# Fitting a nanobody to a surface of mixed chemistry

How does a binder cover greasy side chains without stranding the polar groups beside them? That is the problem on this target, a TnsA endonuclease N-terminal domain-containing protein from Pseudomonas, where hydrophobic residues lie among charges and exposed backbone. No binder here has been made or tested, and all structures and outcomes are computed.

Target sequence: MTSFVPSPLPPKVSIQPRKLLTSGQPHRRVTHFPSLKNKEMVACESRWHARFCLHLEFEPKVVAYASRPLALQFAEAEVTARPDFAAILADGRQVYYHVSFSEEILDPRQQQRLSVVRECFGNNGLIFEHITPALYQATARTETLSFLYHHAYGASPAQAPFIKQLLQEKMQGRATIRNLAAHGVRVMDIAFAIFFQYIHTDLQQSVDLNTLVEAR

Starting nanobody: QVQLVESGGGLVQAGGSLRLSCAASGRTSSIKAMGWFRQAPGKEREIVGAINRNGRLTYYADSVRGRVTISRDYAQNTVYLQMNSLKPEDTAVYYCAASRYDLRVLVFRQRLYAYWGQGTQVTVSS

Predicted starting complex, target first:
């Protein structure tokens, strides 16, 4: 018998269905995010949820994720939690996310509800994170990540380690994107390698051919 | 490293019952969740239901809720899908799938299942 359940989880927590997110309903717009990690389109409730997908794609520990995962029912607390996202980490743990759209202070009832939900997750050994706009709506960094993600379309993921190795072994650990391209590296593979953190640059700055990248 | 073989499909009259079996072999200790999916002609593959390793956490799609039950036989490394009150709409190829992750709220995500069987046909006639 293996101990792959980290706490006495299943008896007091059940999984409940959720209403599907569809784009056919009047006055509702569904944003579709092209997920490289999931290898499919992720339907999001808003453009801000889609920007949070970008953050999840960027995070090295995240293997897979979903928008609007199934709901969790906490029987003893009589609480149903409807996370905005859930992710599987590389170590097999799962993280559940509540994503806020503004920095505005929640009213006392909303604060209390969030606190109750957080407590339910903690008492059952489940990882709960509240995500604020500062993490995923930062303009300069987010725009740079979005640019890189767009240009990584069609990249060969297997090339990213070789780009890192090229920098380390032949370019003294750093080069401009122009110099990498001159060595026959495709720009889409460079964008992929930056986005998925095989090579590094200051993401607060926009990226162009003169951008220096490092193998760290 | 894991092989899944489905059996138990066939032709059945509407209102009837059928039990599908999925036998797992190989490195079965790595399996944390198992699911049943189906694909009707011209439609996308969809989840029918799922069960975690210890059998305590089950999920059933709304389209089959109340009519299907997933169970496990640990001695035979086998997962069953009991289907009752079958309708012509249940006609599909049924696939067994297994994941290395305890999927929980993500059980519906096909890409998280690393291992798949070849499928078994279920045909429900009126």
């Amino acid at each position: 018998m293996t101990s792959f359940v980290p706490s006495p989880l299943p008896p007091k927590v059940s999984i409940q269905p959720r209403k599907l997110l569809t784009s056919g309903q009047p006055h509702r717009r569904v944003t579709h995010f092209p997920s490289l990690k999931n290898k499919e389109m992720v339907a999001c409730e808003s453009r801000w949820h889609a920007r949070f997908c970008l953050h999840l794609e960027f995070e090295p520990k995240v293997v897979a994720y979903a928008s609007r995962p199934l709901a969790l029912q906490f029987a003893e607390a009589e609480v149903t939690a409807r996370p905005d996202f859930a992710a599987i980490l590389a170590d097999g743990r799962q993280v559940y996310y509540h994503v806020s759209f503004s920095e505005e202070i929640l009213d006392p009832r909303q604060q209390q509800r969030l606190s109750v939900v957080r407590e339910c997750f903690g008492n059952n050994g489940l990882i709960f994170e509240h995500i604020t706009p500062a993490l995923y709506q930062a303009t300069a960094r987010t725009e740079t990540l979005s640019f890189l993600y767009h240009h990584a379309y069609g990249a060969s993921p297997a090339q990213a380690p070789f780009i890192k190795q090229l920098l380390q072994e032949k370019m003294q650990g750093r080069a401009t994107i122009r110099n990498l391209a001159a060595h026959g590296v495709r720009v889409m593979d460079i964008a992929f390698a930056i986005f998925f953190q095989y090579i590094h640059t200051d993401l607060q700055q926009s990226v162009d051919l003169n951008t220096l990248v490092e193998a760290r | 490293q894991v092989q899944l073989v489905e059996s138990g499909g066939g032709l059945v009259q509407a209102g009837g019952s059928l039990r599908l079996s999925c036998a797992a072999s190989g490195r079965t200790s790595s399996i944390k969740a198992m699911g049943w999916f189906r694909q009707a002609p011209g439609k996308e593959r969809e989840i029918v239901g799922a069960i975690n390793r210890n059998g305590r956490l089950t999920y059933y799609a709304d389209s089959v809720r109340g009519r299907v039950t997933i169970s496990r036989d640990y001695a035979q490394n086998t997962v069953y899908l009991q289907m009752n009150s079958l309708k012509p709409e249940d006609t599909a190829v049924y696939y067994c799938a297994a994941s290395r992750y305890d999927l929980r709220v993500l059980v519906f995500r096909q890409r998280l299942y690393a291992y798949w069987g070849q499928g078994t046909q279920v045909t429900v006639s009126s």

Numbering runs sequentially along each chain, without an antibody scheme. Edited residues belong to the binder, and the residues they touch belong to the target. Binder positions 54 to 59 lie in the CDR2 loop, and 101 to 112 in CDR3.

## Candidate 1

The edits are L57N, R104I, F108V and R111D. Leu57 rests on the target's Ile15, Arg104 on Leu9 and Gln94, and Phe108 on Pro69 and Leu70, while Arg111 hydrogen-bonds to the Lys39 backbone. Which way does predicted affinity move?

Sharply downward, with no trustworthy pose. Lost hydrophobic surface or an acid near the target's Glu40 could be responsible.

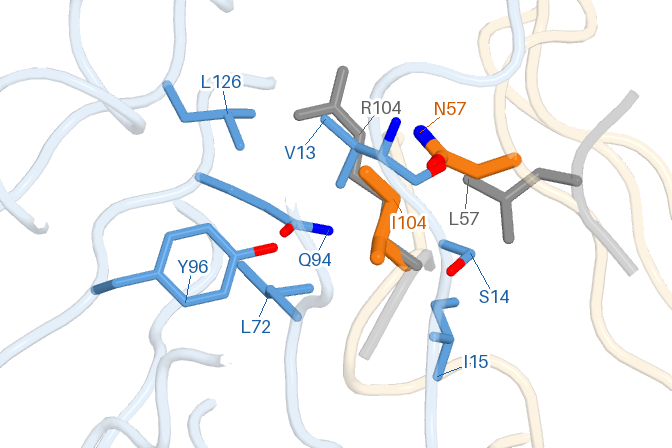
R104I and L57N near the target's Ile15 and Gln94, with old side chains gray, new ones orange and target residues blue. Only one of the repeated predictions is pictured each time, with dashes for its possible hydrogen bonds; some don't hold up in repeat predictions, and the text doesn't count them.

## Candidate 2

V105S replaces a valine that touches Pro69, Leu70, Leu72 and Tyr96 and pairs backbones with Leu70. Might this variant be expected to bind more poorly?

No, it should bind better, and it becomes the running best. Serine gives up Leu72 but adds hydrogen bonds from its hydroxyl to the Leu70 backbone and from its own backbone to Tyr96, which may explain the gain. The pose shifts, and the binder's Arg111 trades its Lys39 bond for a salt bridge with Glu40.

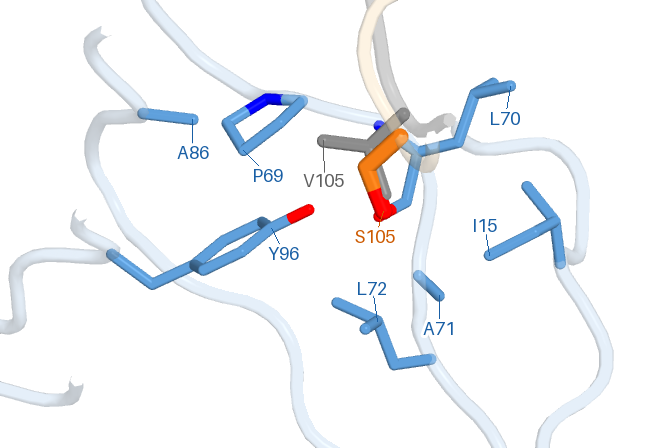
V105S among the target's Pro69, Leu70, Leu72 and Tyr96.

## Candidate 3

This candidate combines Y101F, D102E, S105T and L112F. Tyr101 and Leu112 lean on Ile88, the Asp102 backbone bonds to Gln94, and Ser105 bonds to Leu70 and Tyr96. Is predicted binding preserved?

No, it is greatly reduced, and the binder's placement is uncertain. Each edit looks conservative, but several add bulk and together may crowd the interface.

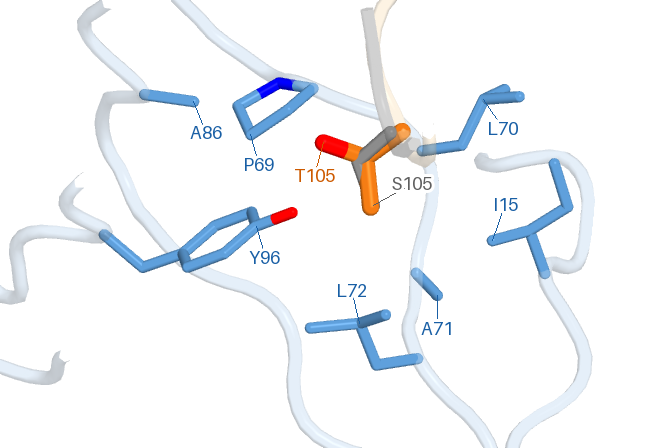
S105T beside the target's Leu70 and Tyr96.

## Candidate 4

R111V removes the arginine that pairs with Glu40. In which direction does computed affinity go?

Downward. Valine only grazes Lys37, Asn38 and Ala64, so little seems to replace the salt bridge. The pose also moves, costing the binder's Ser105 its Pro69 contact and rearranging its hydrogen bonds.

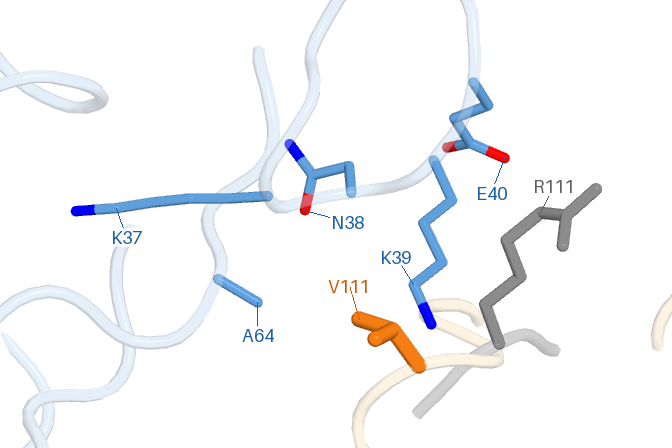
R111V near the target's Lys37, Asn38 and Glu40.

## Candidate 5

Y101E, R104K, S105R and L112W come together. Tyr101 and Leu112 cover Ile88, Arg104 lies against Gln94 and Leu126, and Ser105 sits between Leu70 and Tyr96. Should we expect poorer binding?

Yes, far poorer, and no reliable complex emerges. Charges placed against hydrophobic residues are plausible culprits, as is tryptophan's bulk.

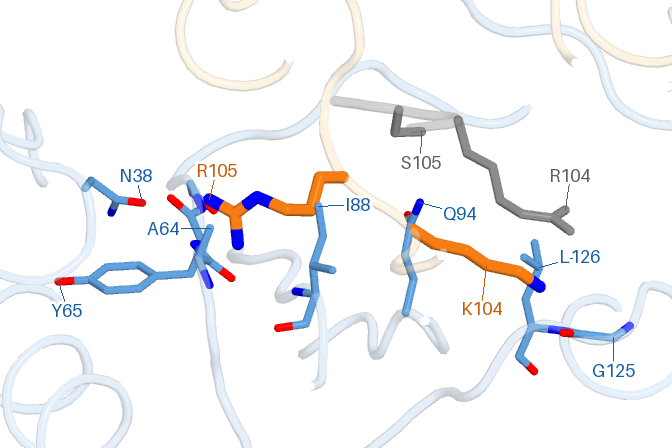
S105R and R104K laid onto the earlier pose, with the target's Ala66, Ile88 and Gln94.

## Candidate 6

S105M alone replaces the serine that bonds to Leu70 and Tyr96. Does modelled binding hold up?

No, it falls steeply. Methionine keeps the backbone pairing and touches Leu70, Leu72 and Tyr96, but serine's extra bonds vanish and the binder shifts, taking its Tyr59 off Pro17. A long side chain probably fits poorly here, even a hydrophobic one.

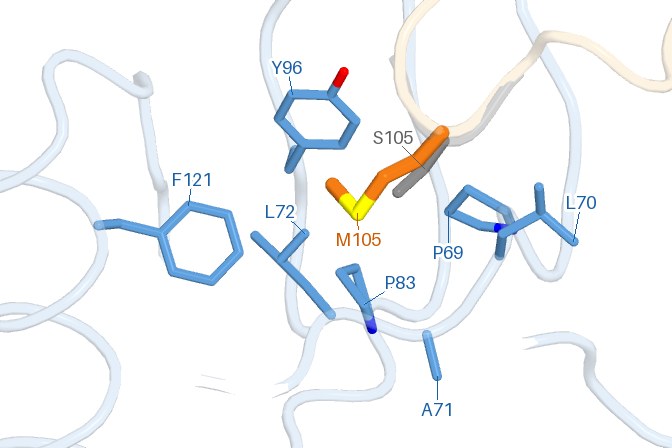
S105M with the target's Leu70, Leu72 and Tyr96.

## Candidate 7

The edits are L57D, L103K, R104K and R111Y. Leu57 meets Ile15, the Leu103 backbone bonds to Gln94, Arg104 touches Gln94 and Leu126, and Arg111 pairs with Glu40. Where does predicted affinity go?

Far down, without a dependable pose. Charging two leucine positions while removing a salt bridge may be costly, though no edit can be singled out.

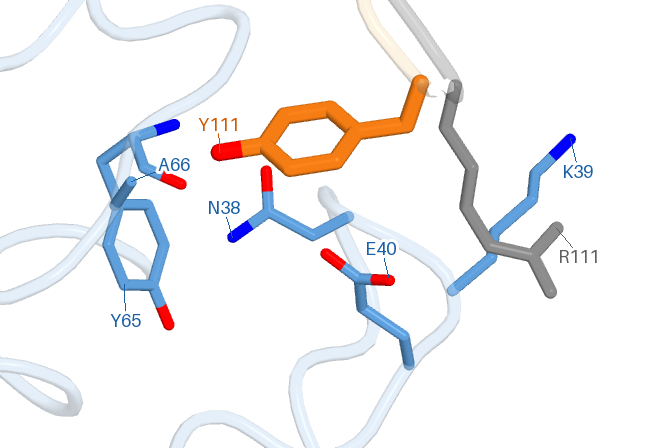
R111Y laid onto the earlier pose, near the target's Lys39 and Glu40.

## Candidate 8

Here the edits are L57V, Y59F, V107Q and R111G. Leu57 and Tyr59 share Ile15, Tyr59 also reaches Pro17 and Leu70, Val107 brushes Leu70, and Arg111 holds Glu40. Might weaker binding be expected?

Yes, much weaker, and the docking is unresolved. Glycine cannot form the salt bridge and may loosen the loop, but the other edits could matter as much.

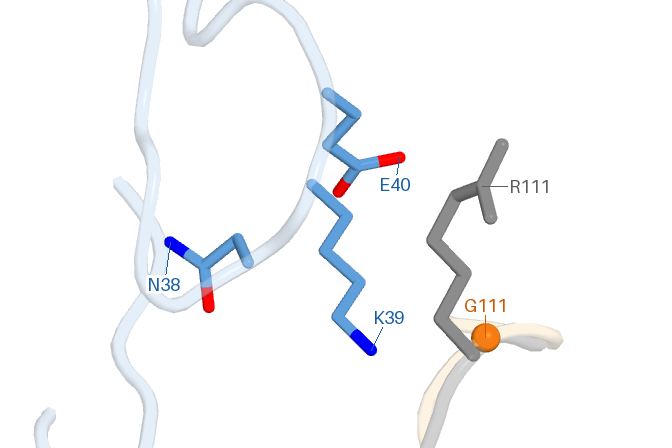
R111G laid onto the earlier pose, beside the target's Asn38, Lys39 and Glu40.

## Candidate 9

This candidate carries Y59I, L103S, S105W and L106F. Tyr59 spans Ile15, Pro17 and Leu70, Leu103 bonds through its backbone to Gln94, Ser105 engages Leu70 and Tyr96, and Leu106 covers Ala86 and Ile88. Is binding preserved in the prediction?

No, it is heavily reduced, with no credible pose. Adjacent aromatic rings may be too large for the middle of the site.

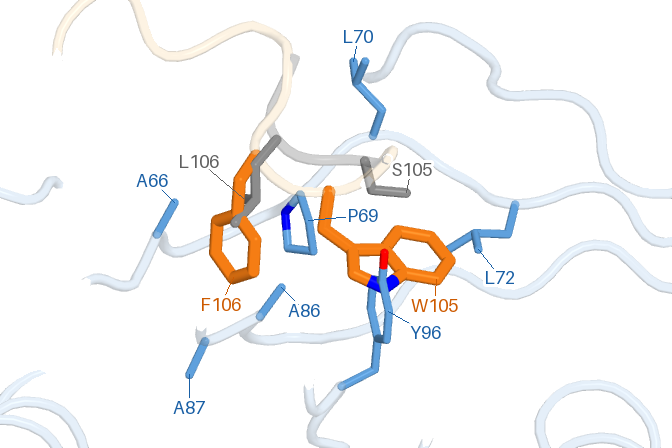
S105W and L106F laid onto the earlier pose, near the target's Leu70, Ala86 and Tyr96.

## Candidate 10

V107P joins R111V. Val107 makes only glancing contact with Leu70, and Arg111 forms the Glu40 salt bridge. Which way does modelled affinity move?

Upward, giving a new running best. Pro107 settles on Leu70, and Val111 on Asn38 and Lys39. In the shifted pose, the binder's Tyr101 gains Gly92 and its Phe108 gains Ala66, while its Tyr59 leaves Ile15 and Pro17. Since R111V alone loses ground, proline makes the difference, perhaps by stiffening the loop in a useful shape.

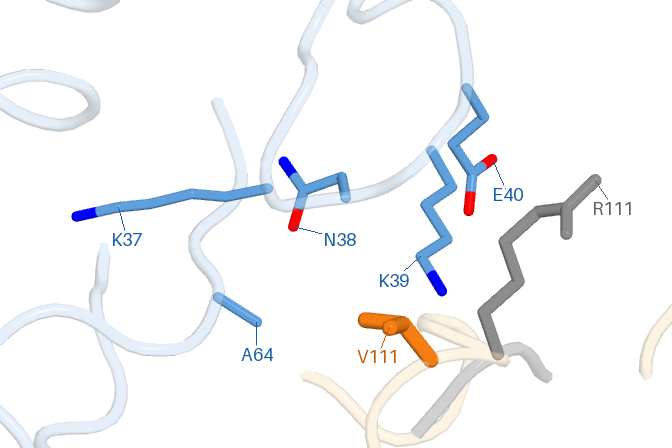
R111V alongside the target's Asn38, Lys39 and Glu40.

## Candidate 11

The edits are R56K, Y101P, R104Y and L112S. Arg56 skims Ser7, and Arg104 lightly touches a patch including Gln94 and Tyr96. Tyr101 covers Ile88 and Gly92, and Leu112 covers Ala64 and Ile88. Is poorer binding expected?

Yes, by a wide margin, and the pose is in doubt. Shrinking both of these partners of Ile88 may uncover it.

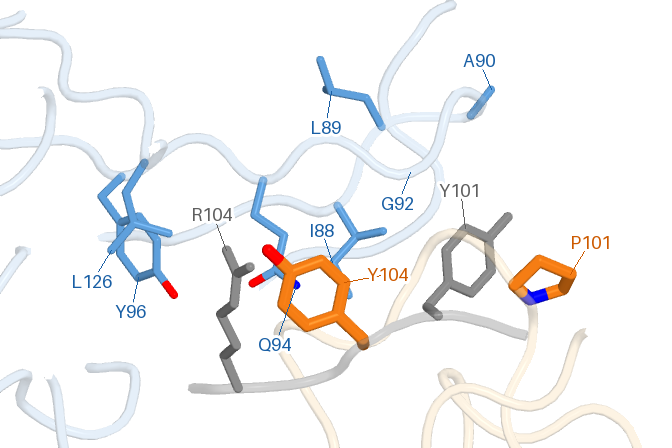
R104Y and Y101P laid onto the earlier pose, near the target's Ile88, Gly92 and Gln94.

## Candidate 12

Y101F and S105V each remove a hydroxyl. Tyr101 lies on Ile88 and Gly92, while the Ser105 side chain bonds to Tyr96 and the Leu70 backbone. Is computed binding maintained?

No, it is reduced. Phe101 keeps the same partners, and Val105 regains Pro69 and Leu72. The lost serine hydrogen bonds may outweigh that packing, although the two edits are not separated.

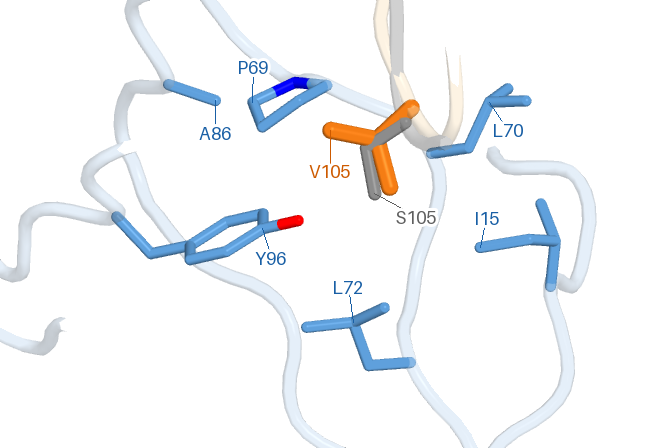
S105V among the target's Pro69, Leu70, Leu72 and Tyr96.

## Candidate 13

L57Q replaces a leucine that now only brushes Val13, Ser14 and Ile15. What direction does predicted affinity take?

Steeply downward. Glutamine just grazes Val13 and Ile15, the pose shifts, and the binder's Val111 loses Asn38. These small contact changes do not explain so large a drop.

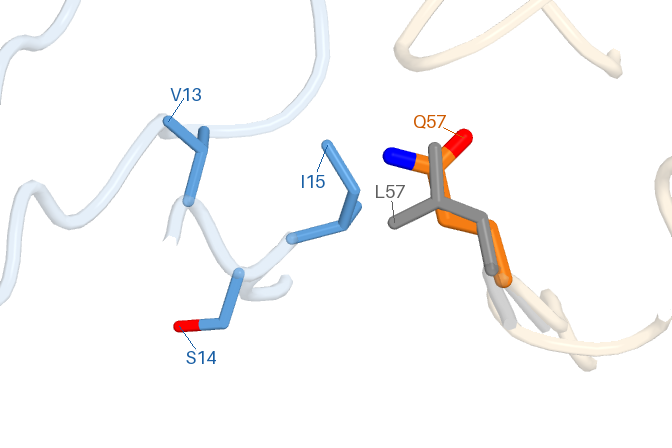
L57Q beside the target's Val13, Ser14 and Ile15.

## Candidate 14

This candidate combines L57Q, Y101F, S105V and R109L. Leu57 skims Val13 to Ile15, Tyr101 covers Ile88 and Gly92, and Ser105 bonds to Leu70 and Tyr96. Arg109 touches Asn38 and Ala66, pairs with Glu40 and bonds to the Tyr65 backbone. Might it be expected to bind more poorly?

No, it should bind better, and it becomes the running best. Gln57 now touches Leu9 and bonds to the Val13 backbone. Phe101 keeps its partners, Val105 adds Pro69 and Leu72, and Leu109 lies on Tyr65 and Ala66. The binder's Asp102 and Arg104 also reach the stretch from Ser7 to Leu9.

Three of these edits lose ground in candidates 12 and 13, so context evidently matters. Leu109 may let the loops seat differently, but R109L is never tried alone.

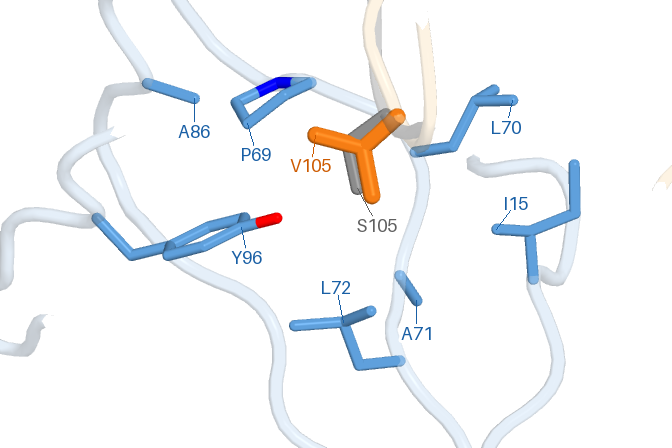
S105V surrounded by the target's Pro69, Leu70, Leu72 and Tyr96.

## Candidate 15

N54P replaces an asparagine at the fringe of Pro8. Is modelled binding preserved?

No, it weakens. Proline touches Pro8 just as lightly, but the binder's Gln57 loses Leu9 and its Val13 bond, and its Asp102 leaves Pro8. Proline's restricted backbone may bend CDR2 unfavorably.

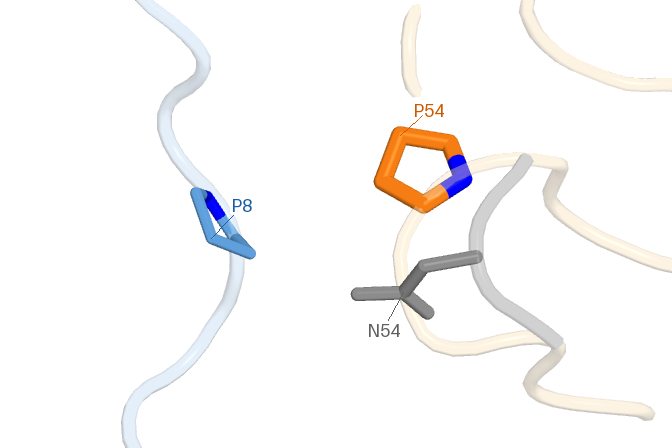
N54P next to the target's Pro8.

## What the target wants

Candidate 14 is the best overall, with a confidently modelled interface and far better predicted binding than the start. It carries L57Q, Y101F, V107P, R109L and R111V, with position 105 back at valine.

Final sequence: QVQLVESGGGLVQAGGSLRLSCAASGRTSSIKAMGWFRQAPGKEREIVGAINRNGRQTYYADSVRGRVTISRDYAQNTVYLQMNSLKPEDTAVYYCAASRFDLRVLPFLQVLYAYWGQGTQVTVSS

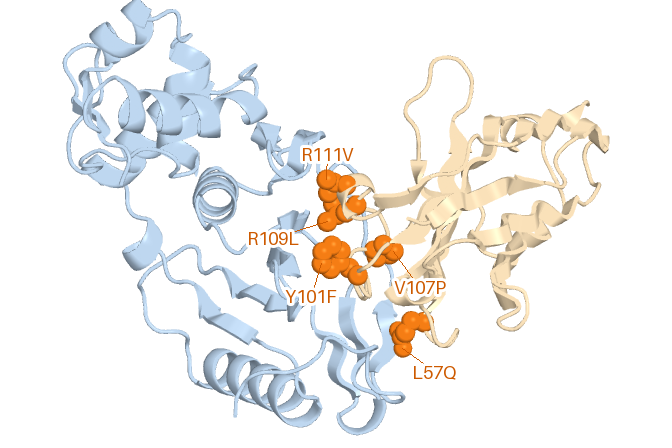
The final complex, with the target pale blue, the binder pale orange and side chains that differ from the start as orange spheres.

The predictions favor a largely hydrophobic CDR3 anchored by backbone pairing between binder position 105 and the target's Leu70. That position suits a small side chain, serine or valine depending on context. The binder's Phe101, Leu106 and Leu112 cover the target's Ile88, its Tyr59, Pro107 and Phe108 gather on Leu70, and its Leu109 lies on Tyr65 and Ala66.

Polar residues serve at the edge, where the binder's Gln57 and Arg104 bond to the target backbone at Val13 and Ser7, and the Asp102 backbone bonds to Gln94. Salt bridges to the target's Glu40 appear dispensable, though only alongside other edits.

The predictions discourage long side chains at binder position 105, proline at 54, and L57Q or R111V in isolation. Less certainly, they also argue against adding charge or bulk over the hydrophobic center.